The target is a DUF1832 domain-containing protein from Exiguobacterium.

Target sequence: MDSKGIKISKTTKLRIDDLMGEFVDSFDENSKDVRPFVVKLGLSTGIANSKGLYKEFPPGCESSDWEMGSIISGDDFMIFKHLIINEAGISLSDSEIKKHMRMFIEHGIESLYLIWENHHDSGDLEDFKIKILK

Starting nanobody, numbered sequentially rather than by an antibody scheme: QVQLVESGGGLVQPGGRLRLSCAASGFTSNRLFVQWYRQSPGTERELVAAISSVRGSTDYGDSVKGRFTISRDNAKTTVYLEMNSLKPEDTATYYCSAYQYGVQYWGRGTQVTVSS

This is the structural model for those sequences.
Amino acid sequence: MDSKGIKISKTTKLRIDDLMGEFVDSFDENSKDVRPFVVKLGLSTGIANSKGLYKEFPPGCESSDWEMGSIISGDDFMIFKHLIINEAGISLSDSEIKKHMRMFIEHGIESLYLIWENHHDSGDLEDFKIKILK
Amino acid sequence: QVQLVESGGGLVQPGGRLRLSCAASGFTSNRLFVQWYRQSPGTERELVAAISSVRGSTDYGDSVKGRFTISRDNAKTTVYLEMNSLKPEDTATYYCSAYQYGVQYWGRGTQVTVSS
């Protein structure tokens, strides 16, 4: 089971693309691993910031426009699935897990983007990385 | 004192063109993450086009891709939406939105009507 079939908003896709630019140097090679990293960071952030399941999309994130593909797979998918079930407090079907996984990504990427904008204008990208690890 | 002002809307015949402007003032950056939305009565607001703040990447709603172009003039802190091959279904109120430091700002909208 993996993240295939999950579509996210174009707004969140563009936010991911911008955020990827901050991490590309940390991936010595072609940046094929950067998008999965940013998406998983967003998903983790969304889960960490939530109080249960999100009920509404962030502003501008309502449409399902961009196919994410199998970015989250294998053991990582199972870990996030378990975290989502824990947030729900109830059993969820595979389709429900993917629906909520999208919601956590949409919200988590918004949160990361807000932090990034605050630190980008200061010219201190290391503060951004330190802030998101706390 | 942050403000977004849309302009360039109006009545146009099918197949026509319009250029919308979103003039930003009071922002600390001239390179904004800007989104154009539209809404018709009885429908949900839909994203039409977006341009990212740092990289200037663009994306479009499927119904307007190939017909609409978003661009930015950083010197004027203005974002444009060039609308070509307009159809009656493009009739809507068009809003621009921008983010600064985690706060989303909205313009009041400009009406676009595509009708014979």
């Amino acid at each position: 089971m993996d993240s295939k079939g999950i579509k996210i908003s174009k707004t969140t896709k563009l936010r991911i693309d911008d955020l990827m630019g901050e991490f590309v140097d940390s991936f010595d090679e072609n940046s094929k691993d950067v998008r999965p990293f940013v998406v998983k960071l967003g998903l983790s952030t969304g889960i960490a910031n939530s109080k249960g399941l999100y009920k509404e999309f962030p502003p501008g994130c309502e449409s399902s426009d961009w196919e994410m593909g199998s970015i989250i797979s294998g053991d990582d998918f199972m870990i996030f699935k378990h975290l989502i079930i824990n947030e729900a407090g109830i059993s969820l079907s595979d389709s429900e897990i993917k629906k909520h996984m999208r919601m956590f990504i949409e919200h988590g990427i918004e949160s990361l983007y807000l932090i990034w904008e605050n630190h980008h204008d200061s010219g201190d990208l290391e503060d951004f990385k330190i802030k998101i690890l706390k | 004192q942050v403000q977004l002002v849309e302009s360039g809307g109006g009545l146009v015949q099918p197949g026509g063109r319009l250029r919308l402007s979103c003039a930003a003032s009071g922002f600390t950056s001239n390179r904004l993450f800007v989104q154009w939305y539209r809404q018709s009565p009885g429908t949900e607001r839909e994203l039409v086009a977006a341009i990212s703040s740092v990289r200037g990447s663009t994306d479009y709603g499927d119904s307007v891709k190939g017909r609409f172009t978003i661009s930015r003039d950083n010197a004027k802190t203005t974002v444009y939406l060039e609308m070509n091959s307009l159809k009656p279904e493009d009739t809507a109120t068009y809003y621009c939105s921008a983010y600064q430091y985690g706060v989303q700002y909205w313009g009041r909208g400009t009406q676009v009507t595509v009708s014979s």

All structures and binding outcomes here are computed, not measured.

Q: Round 1 makes the change D59G in CDR2, where the binder's Asp59 forms a salt bridge with target Lys10. What happens?

A: The modelled interaction gets weaker, so the starting design remains the template, the best design so far. Gly59 only grazes target Leu14, and losing the charge pair is the likely cost.

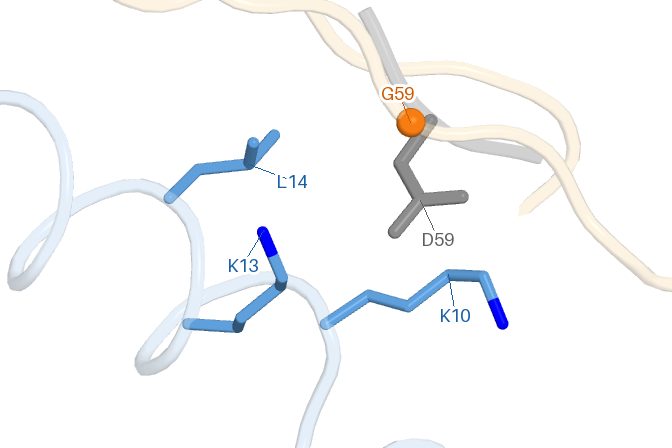
D59G beside target Lys10, Lys13 and Leu14, with the old residue gray, the new one orange and the target blue. Each close-up shows one of several predicted models, with close polar atoms joined by dashes; the text goes by what most predictions agree on, which may be fewer bonds.

Q: Round 2 tries N30G/S52L. The binder's Asn30 in CDR1 has no lasting target contact, while Ser52 in CDR2 hydrogen-bonds to target Asp18. How does it fare?

A: It is predicted to bind more weakly, and no reliable pose emerges. Leucine's side chain cannot hydrogen-bond to aspartate, though the glycine may also matter.

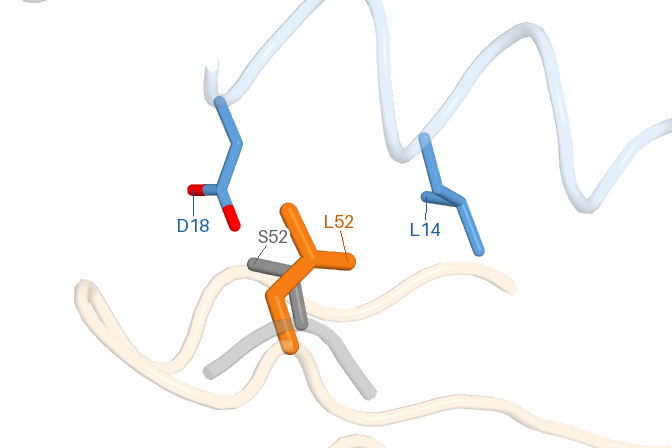
S52L beside target Leu14 and Asp18.

Q: Round 3 is F33W/S53D/D59T. The binder's Phe33 in CDR1 rests against target Leu14 and Tyr113, Ser53 in CDR2 hydrogen-bonds to that tyrosine, and Asp59 pairs with target Lys10. What follows?

A: The modelled interaction gets far weaker, with no dependable pose. A larger ring, an acid near target acids and a lost salt bridge could each contribute.

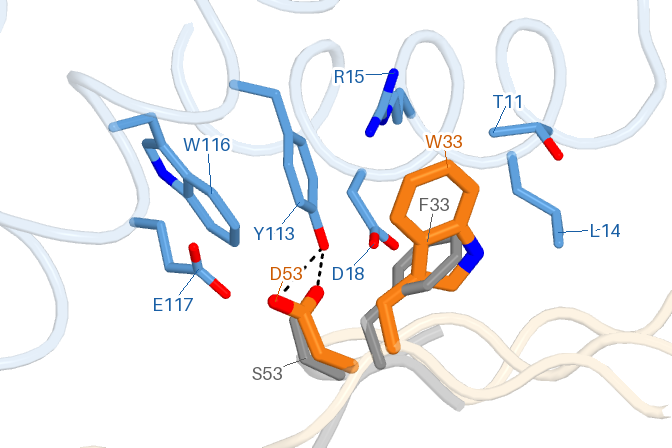
F33W/S53D near target Leu14, Asp18, Tyr113 and Glu117.

Q: In CDR2, the binder's Arg55 lies against target Asp18. What does R55V do in round 4?

A: Predicted binding is about the same, and the template stays. Val55 touches target Asp17 and Asp18, the backbones of binder Val55 and Ser53 bond to Asp18, and binder Ser57 bonds to Asp17. These gains may offset losing a positive charge beside the acids.

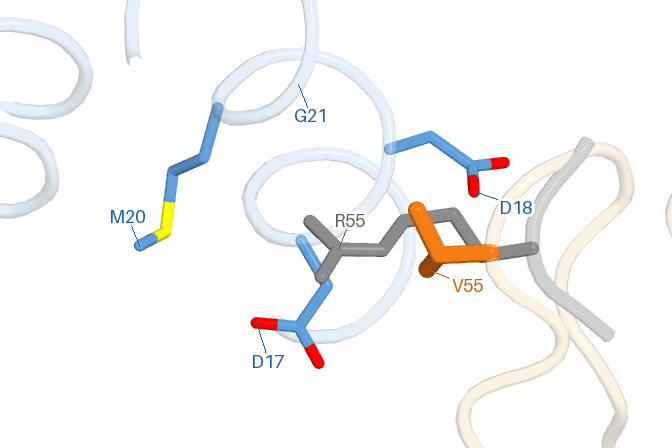
R55V beside target Asp17 and Asp18.

Q: Round 5, F33Y, adds a hydroxyl to the binder ring that meets target Leu14 and Tyr113. What is the effect?

A: The variant is predicted to bind far more weakly and cannot be placed with confidence. The site may lack room or a bonding partner for the hydroxyl.

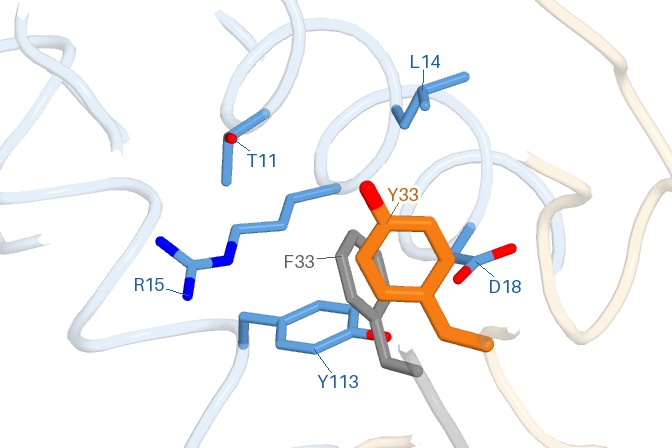
F33Y among target Thr11, Leu14, Arg15 and Tyr113.

Q: Round 6, Q35S, shortens a CDR1 side chain that hydrogen-bonds to target Thr11. What results?

A: The modelled interaction gets stronger, and Q35S enters the template. Ser35 has no lasting target contact, but the backbones of binder Ser53 and Arg55 now bond to target Asp18, and binder Ser57 meets target Asp17. The smaller residue perhaps lets CDR2 settle differently.

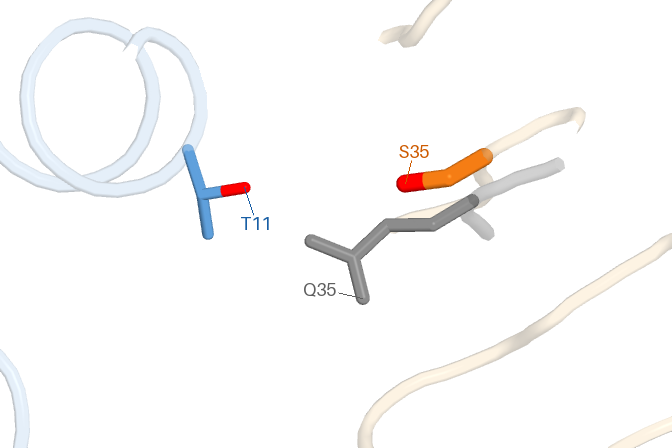
Q35S beside target Thr11.

Q: Round 7 brings F33L/A50Y. The binder's Phe33 now sits against target Thr11, Leu14 and Arg15, and Ala50 in CDR2 brushes that leucine. How does the pair do?

A: Predicted binding is far weaker, with an uncertain pose. Leucine may fill the ring's space poorly, or tyrosine may crowd target Leu14.

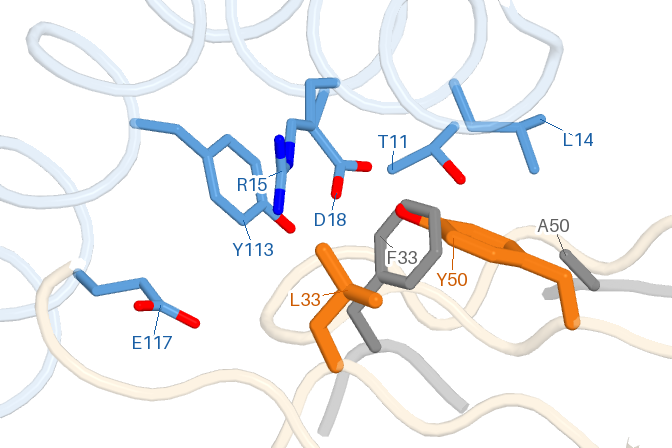
F33L/A50Y near target Thr11, Leu14 and Arg15.

Q: Round 8 tests D59P/Y99R/G102Y. Here the binder's Asp59 forms salt bridges with target Lys10 and Lys13. In CDR3, Tyr99 contacts target Arg15, Tyr113 and Glu117 and hydrogen-bonds to Glu110, while Gly102 skims target Leu114 and Glu117. What happens?

A: The modelled interaction gets far weaker, leaving no trustworthy pose. Lost salt bridges, repulsion from target Arg15 and new bulk in CDR3 are all possible causes.

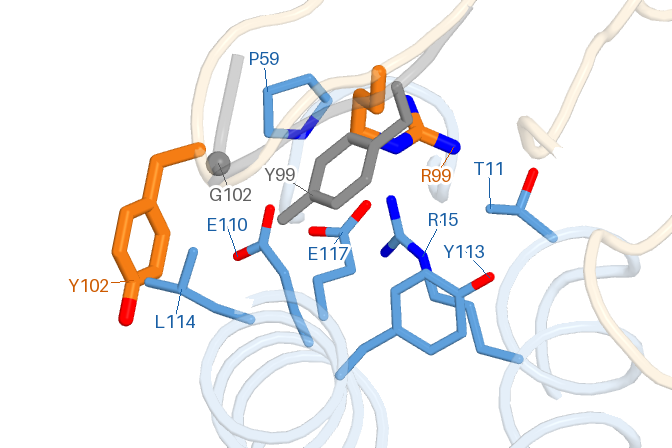
Y99R/G102Y laid onto the template's pose, near target Arg15, Glu110, Leu114 and Glu117.

Q: Round 9 is S52I/Q100H. The binder's Ser52 touches target Leu14 and bonds to Asp18, while Gln100 in CDR3 just reaches target Glu117. Which way does it go?

A: This design is predicted to bind far more weakly, and its placement is unclear. Isoleucine lacks the hydroxyl that serves target Asp18, although the histidine cannot be ruled out.

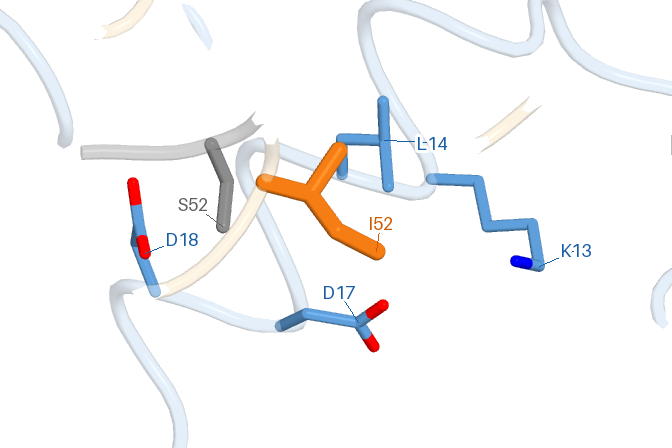
S52I laid onto the template's pose, near target Leu14 and Asp18.

Q: Round 10 combines R55V/Y99L. The binder's Arg55 touches target Asp18 and bonds to it through the backbone, and Tyr99 spans target Arg15, Glu110, Tyr113 and Glu117. What follows?

A: The pair is predicted to bind more tightly and joins the template. Val55 keeps the backbone bond and adds contact with target Asp17, to which binder Ser57 now bonds. Leu99 leans on target Pro59. Binder Val54 loses target His120, and binder Tyr60 loses its backbone bond to target Lys10. Since R55V was neutral on an earlier template, Y99L may matter more, but the contacts do not clearly explain the gain.

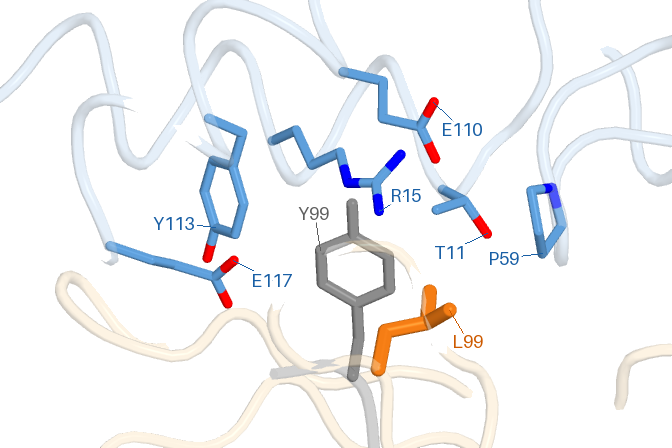
Y99L among target Arg15, Pro59, Glu110 and Tyr113.

Q: Round 11, F33K/S52A, replaces the binder's ring against target Thr11, Leu14 and Arg15 and its hydroxyl bonded to target Asp18. What is the outcome?

A: The modelled interaction gets far weaker, without a settled pose. Lysine probably suits a partly nonpolar site beside an arginine poorly, and alanine cannot keep the side-chain bond.

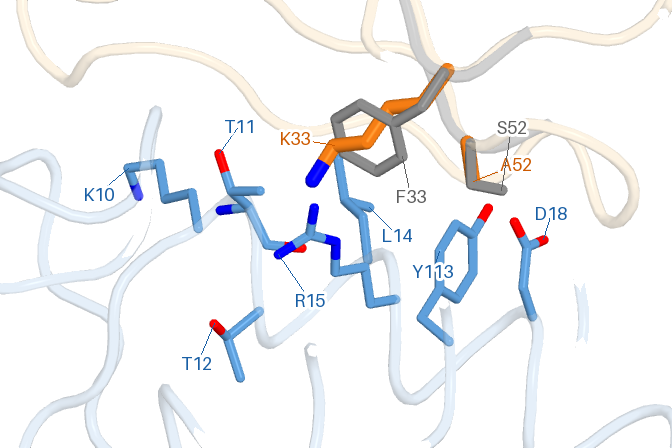
F33K/S52A laid onto the template's pose, near target Leu14, Arg15 and Asp18.

Q: Round 12 makes F33Q/A50K/V55G. The binder's Phe33 holds the same site, Ala50 grazes target Leu14, and Val55 lies against target Asp17 and Asp18. How does it fare?

A: It is predicted to bind far more weakly, with no reliable pose. Lost nonpolar contact, a crowded lysine or a looser CDR2 could be responsible.

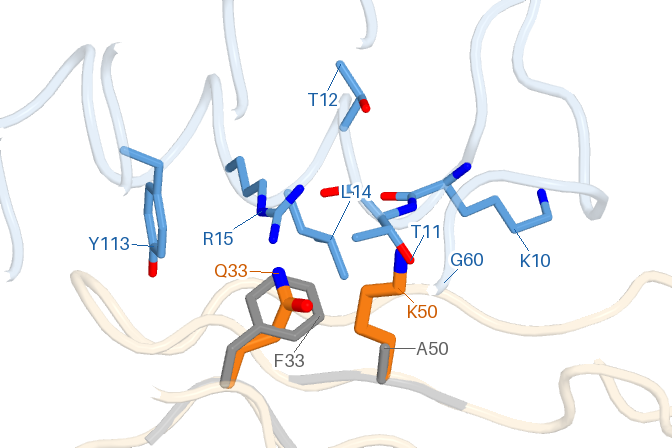
F33Q/A50K laid onto the template's pose, near target Lys10, Thr11, Leu14 and Arg15.

Q: Round 13 tries S29R/S35Q/S52T. In CDR1, Ser29 skims target Asp121 and Ser35 has no steady target partner. In CDR2, Ser52 touches target Leu14 and bonds to Asp18. What results?

A: The modelled interaction gets stronger, and all three changes enter the template. Arg29 forms a salt bridge with target Asp121 and lies along Glu117. The restored Gln35 bonds to target Thr11, and Thr52 keeps the bond to target Asp18 while fitting against it. Binder Phe33 trades target Arg15 for Tyr113, and binder Ser53 and Val54 gain target Glu117. The new charge pair and threonine's extra methyl plausibly help, but neither is tested alone.

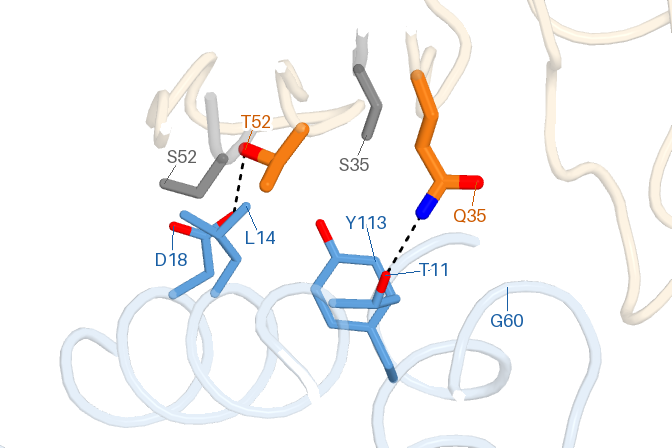
S52T/S35Q near target Thr11, Leu14 and Asp18.

Q: Round 14 is R29K/V54D/S57A. The binder's Arg29 pairs with target Asp121. In CDR2, Val54 nestles against target Trp116, Glu117 and His120, and Ser57 now bonds to target Asp18. What happens?

A: Predicted binding is far weaker. Lys29 keeps the salt bridge, but neither it nor Asp54 retains contact with target Glu117, and Ala57 loses the hydrogen bond. An acid beside tryptophan and glutamate is probably unfavorable too.

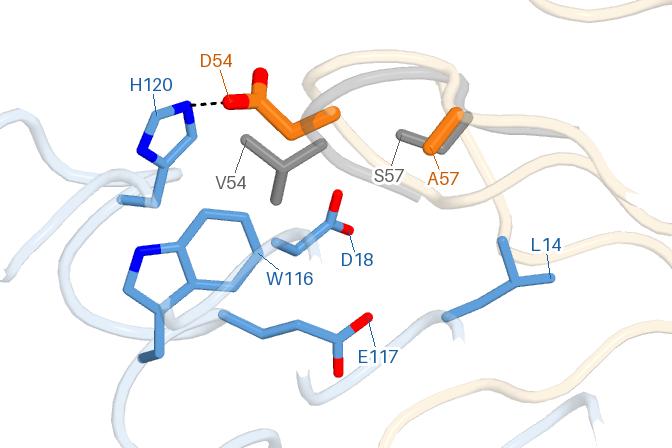
V54D/S57A near target Asp18, Trp116, Glu117 and His120.

Q: The binder's Phe33 now contacts target Thr11, Leu14 and Tyr113. What does F33P do in round 15?

A: The modelled interaction gets far weaker. Pro33 merely brushes target Glu117, and binder Gln35 loses its bond to target Thr11. A new salt bridge from binder Arg29 to target Glu117 apparently cannot make up for the missing aromatic ring.

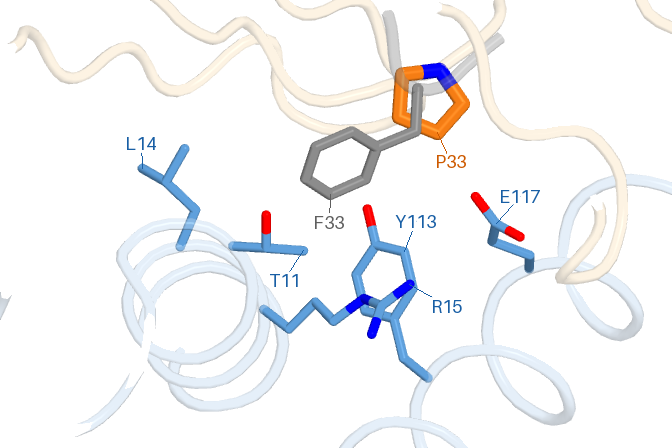
F33P among target Thr11, Leu14, Tyr113 and Glu117.

Q: Round 16 tests S53L/S57A. The binder's Ser53 hydrogen-bonds to target Tyr113 and Glu117, and its Ser57 to target Asp18. What is the effect?

A: The variant is predicted to bind far more weakly. Leu53 meets target Trp116 and bonds to Asp18 through its backbone, while Ala57 only grazes the target. The lost hydroxyl bonds seem to outweigh the new contacts.

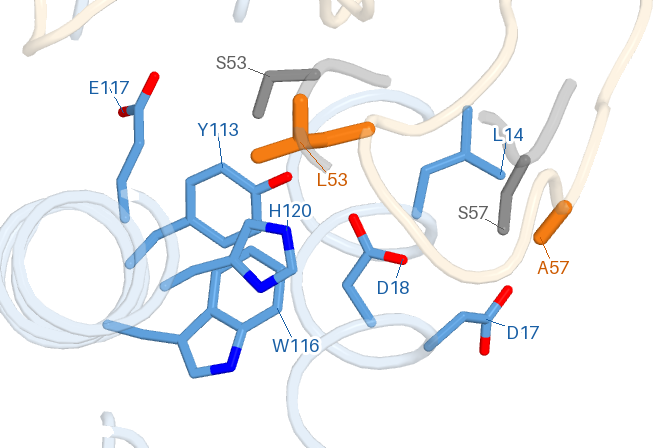
S53L/S57A near target Asp18, Tyr113, Trp116 and Glu117.

Q: Round 17 brings S57N/D59Y/Q104S. The binder's Ser57 bonds to target Asp18, Asp59 pairs with target Lys10, and Gln104 in CDR3 rests on target Pro59. How does it go?

A: The modelled interaction gets far weaker. Asn57 keeps the hydrogen bond, but Tyr59 touches target Lys10 and Leu14 without a salt bridge, and Ser104 scarcely reaches target Pro59. The lost charge pair likely contributes, as in round 1.

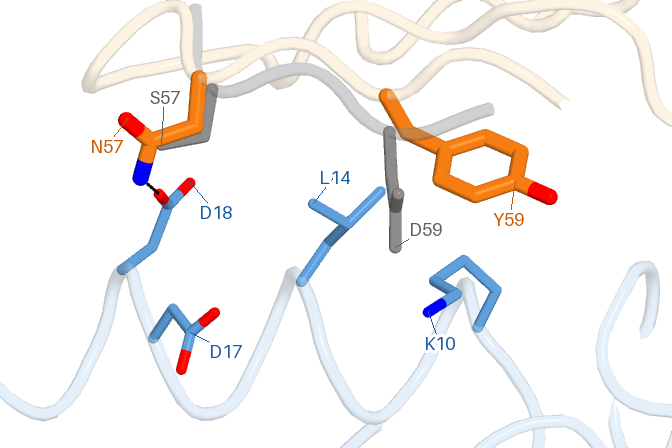
D59Y/S57N near target Lys10, Leu14 and Asp18.

The best design is the round 13 template, which differs from the start by S29R/S52T/R55V/Y99L and is predicted to bind far more tightly.

Final sequence: QVQLVESGGGLVQPGGRLRLSCAASGFTRNRLFVQWYRQSPGTERELVAAITSVVGSTDYGDSVKGRFTISRDNAKTTVYLEMNSLKPEDTATYYCSALQYGVQYWGRGTQVTVSS

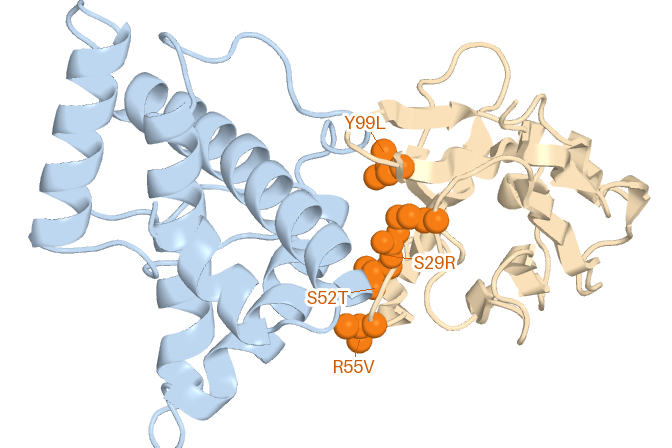
The final complex, with the target pale blue, the binder pale orange and side chains that differ from the start as orange spheres.

The predictions favor a binder with phenylalanine at position 33, against target Thr11, Leu14 and Tyr113, and aspartate at 59, facing target Lys10. Single changes support both. Combined changes suggest small hydroxyl side chains at binder positions 52 and 57 for target Asp18, and at 53 for target Tyr113 and Glu117. They also point to valine at 54 against target Trp116, arginine at 29 for target Asp121, and leucine at 99 on target Pro59. Binder position 35 accepts glutamine or serine, and 55 arginine or valine. The predictions argue against replacing Phe33, even with tyrosine, or removing Asp59's charge, and less certainly against stripping CDR2 of its hydroxyls, adding acids at 53 or 54, or adding bulk at 50.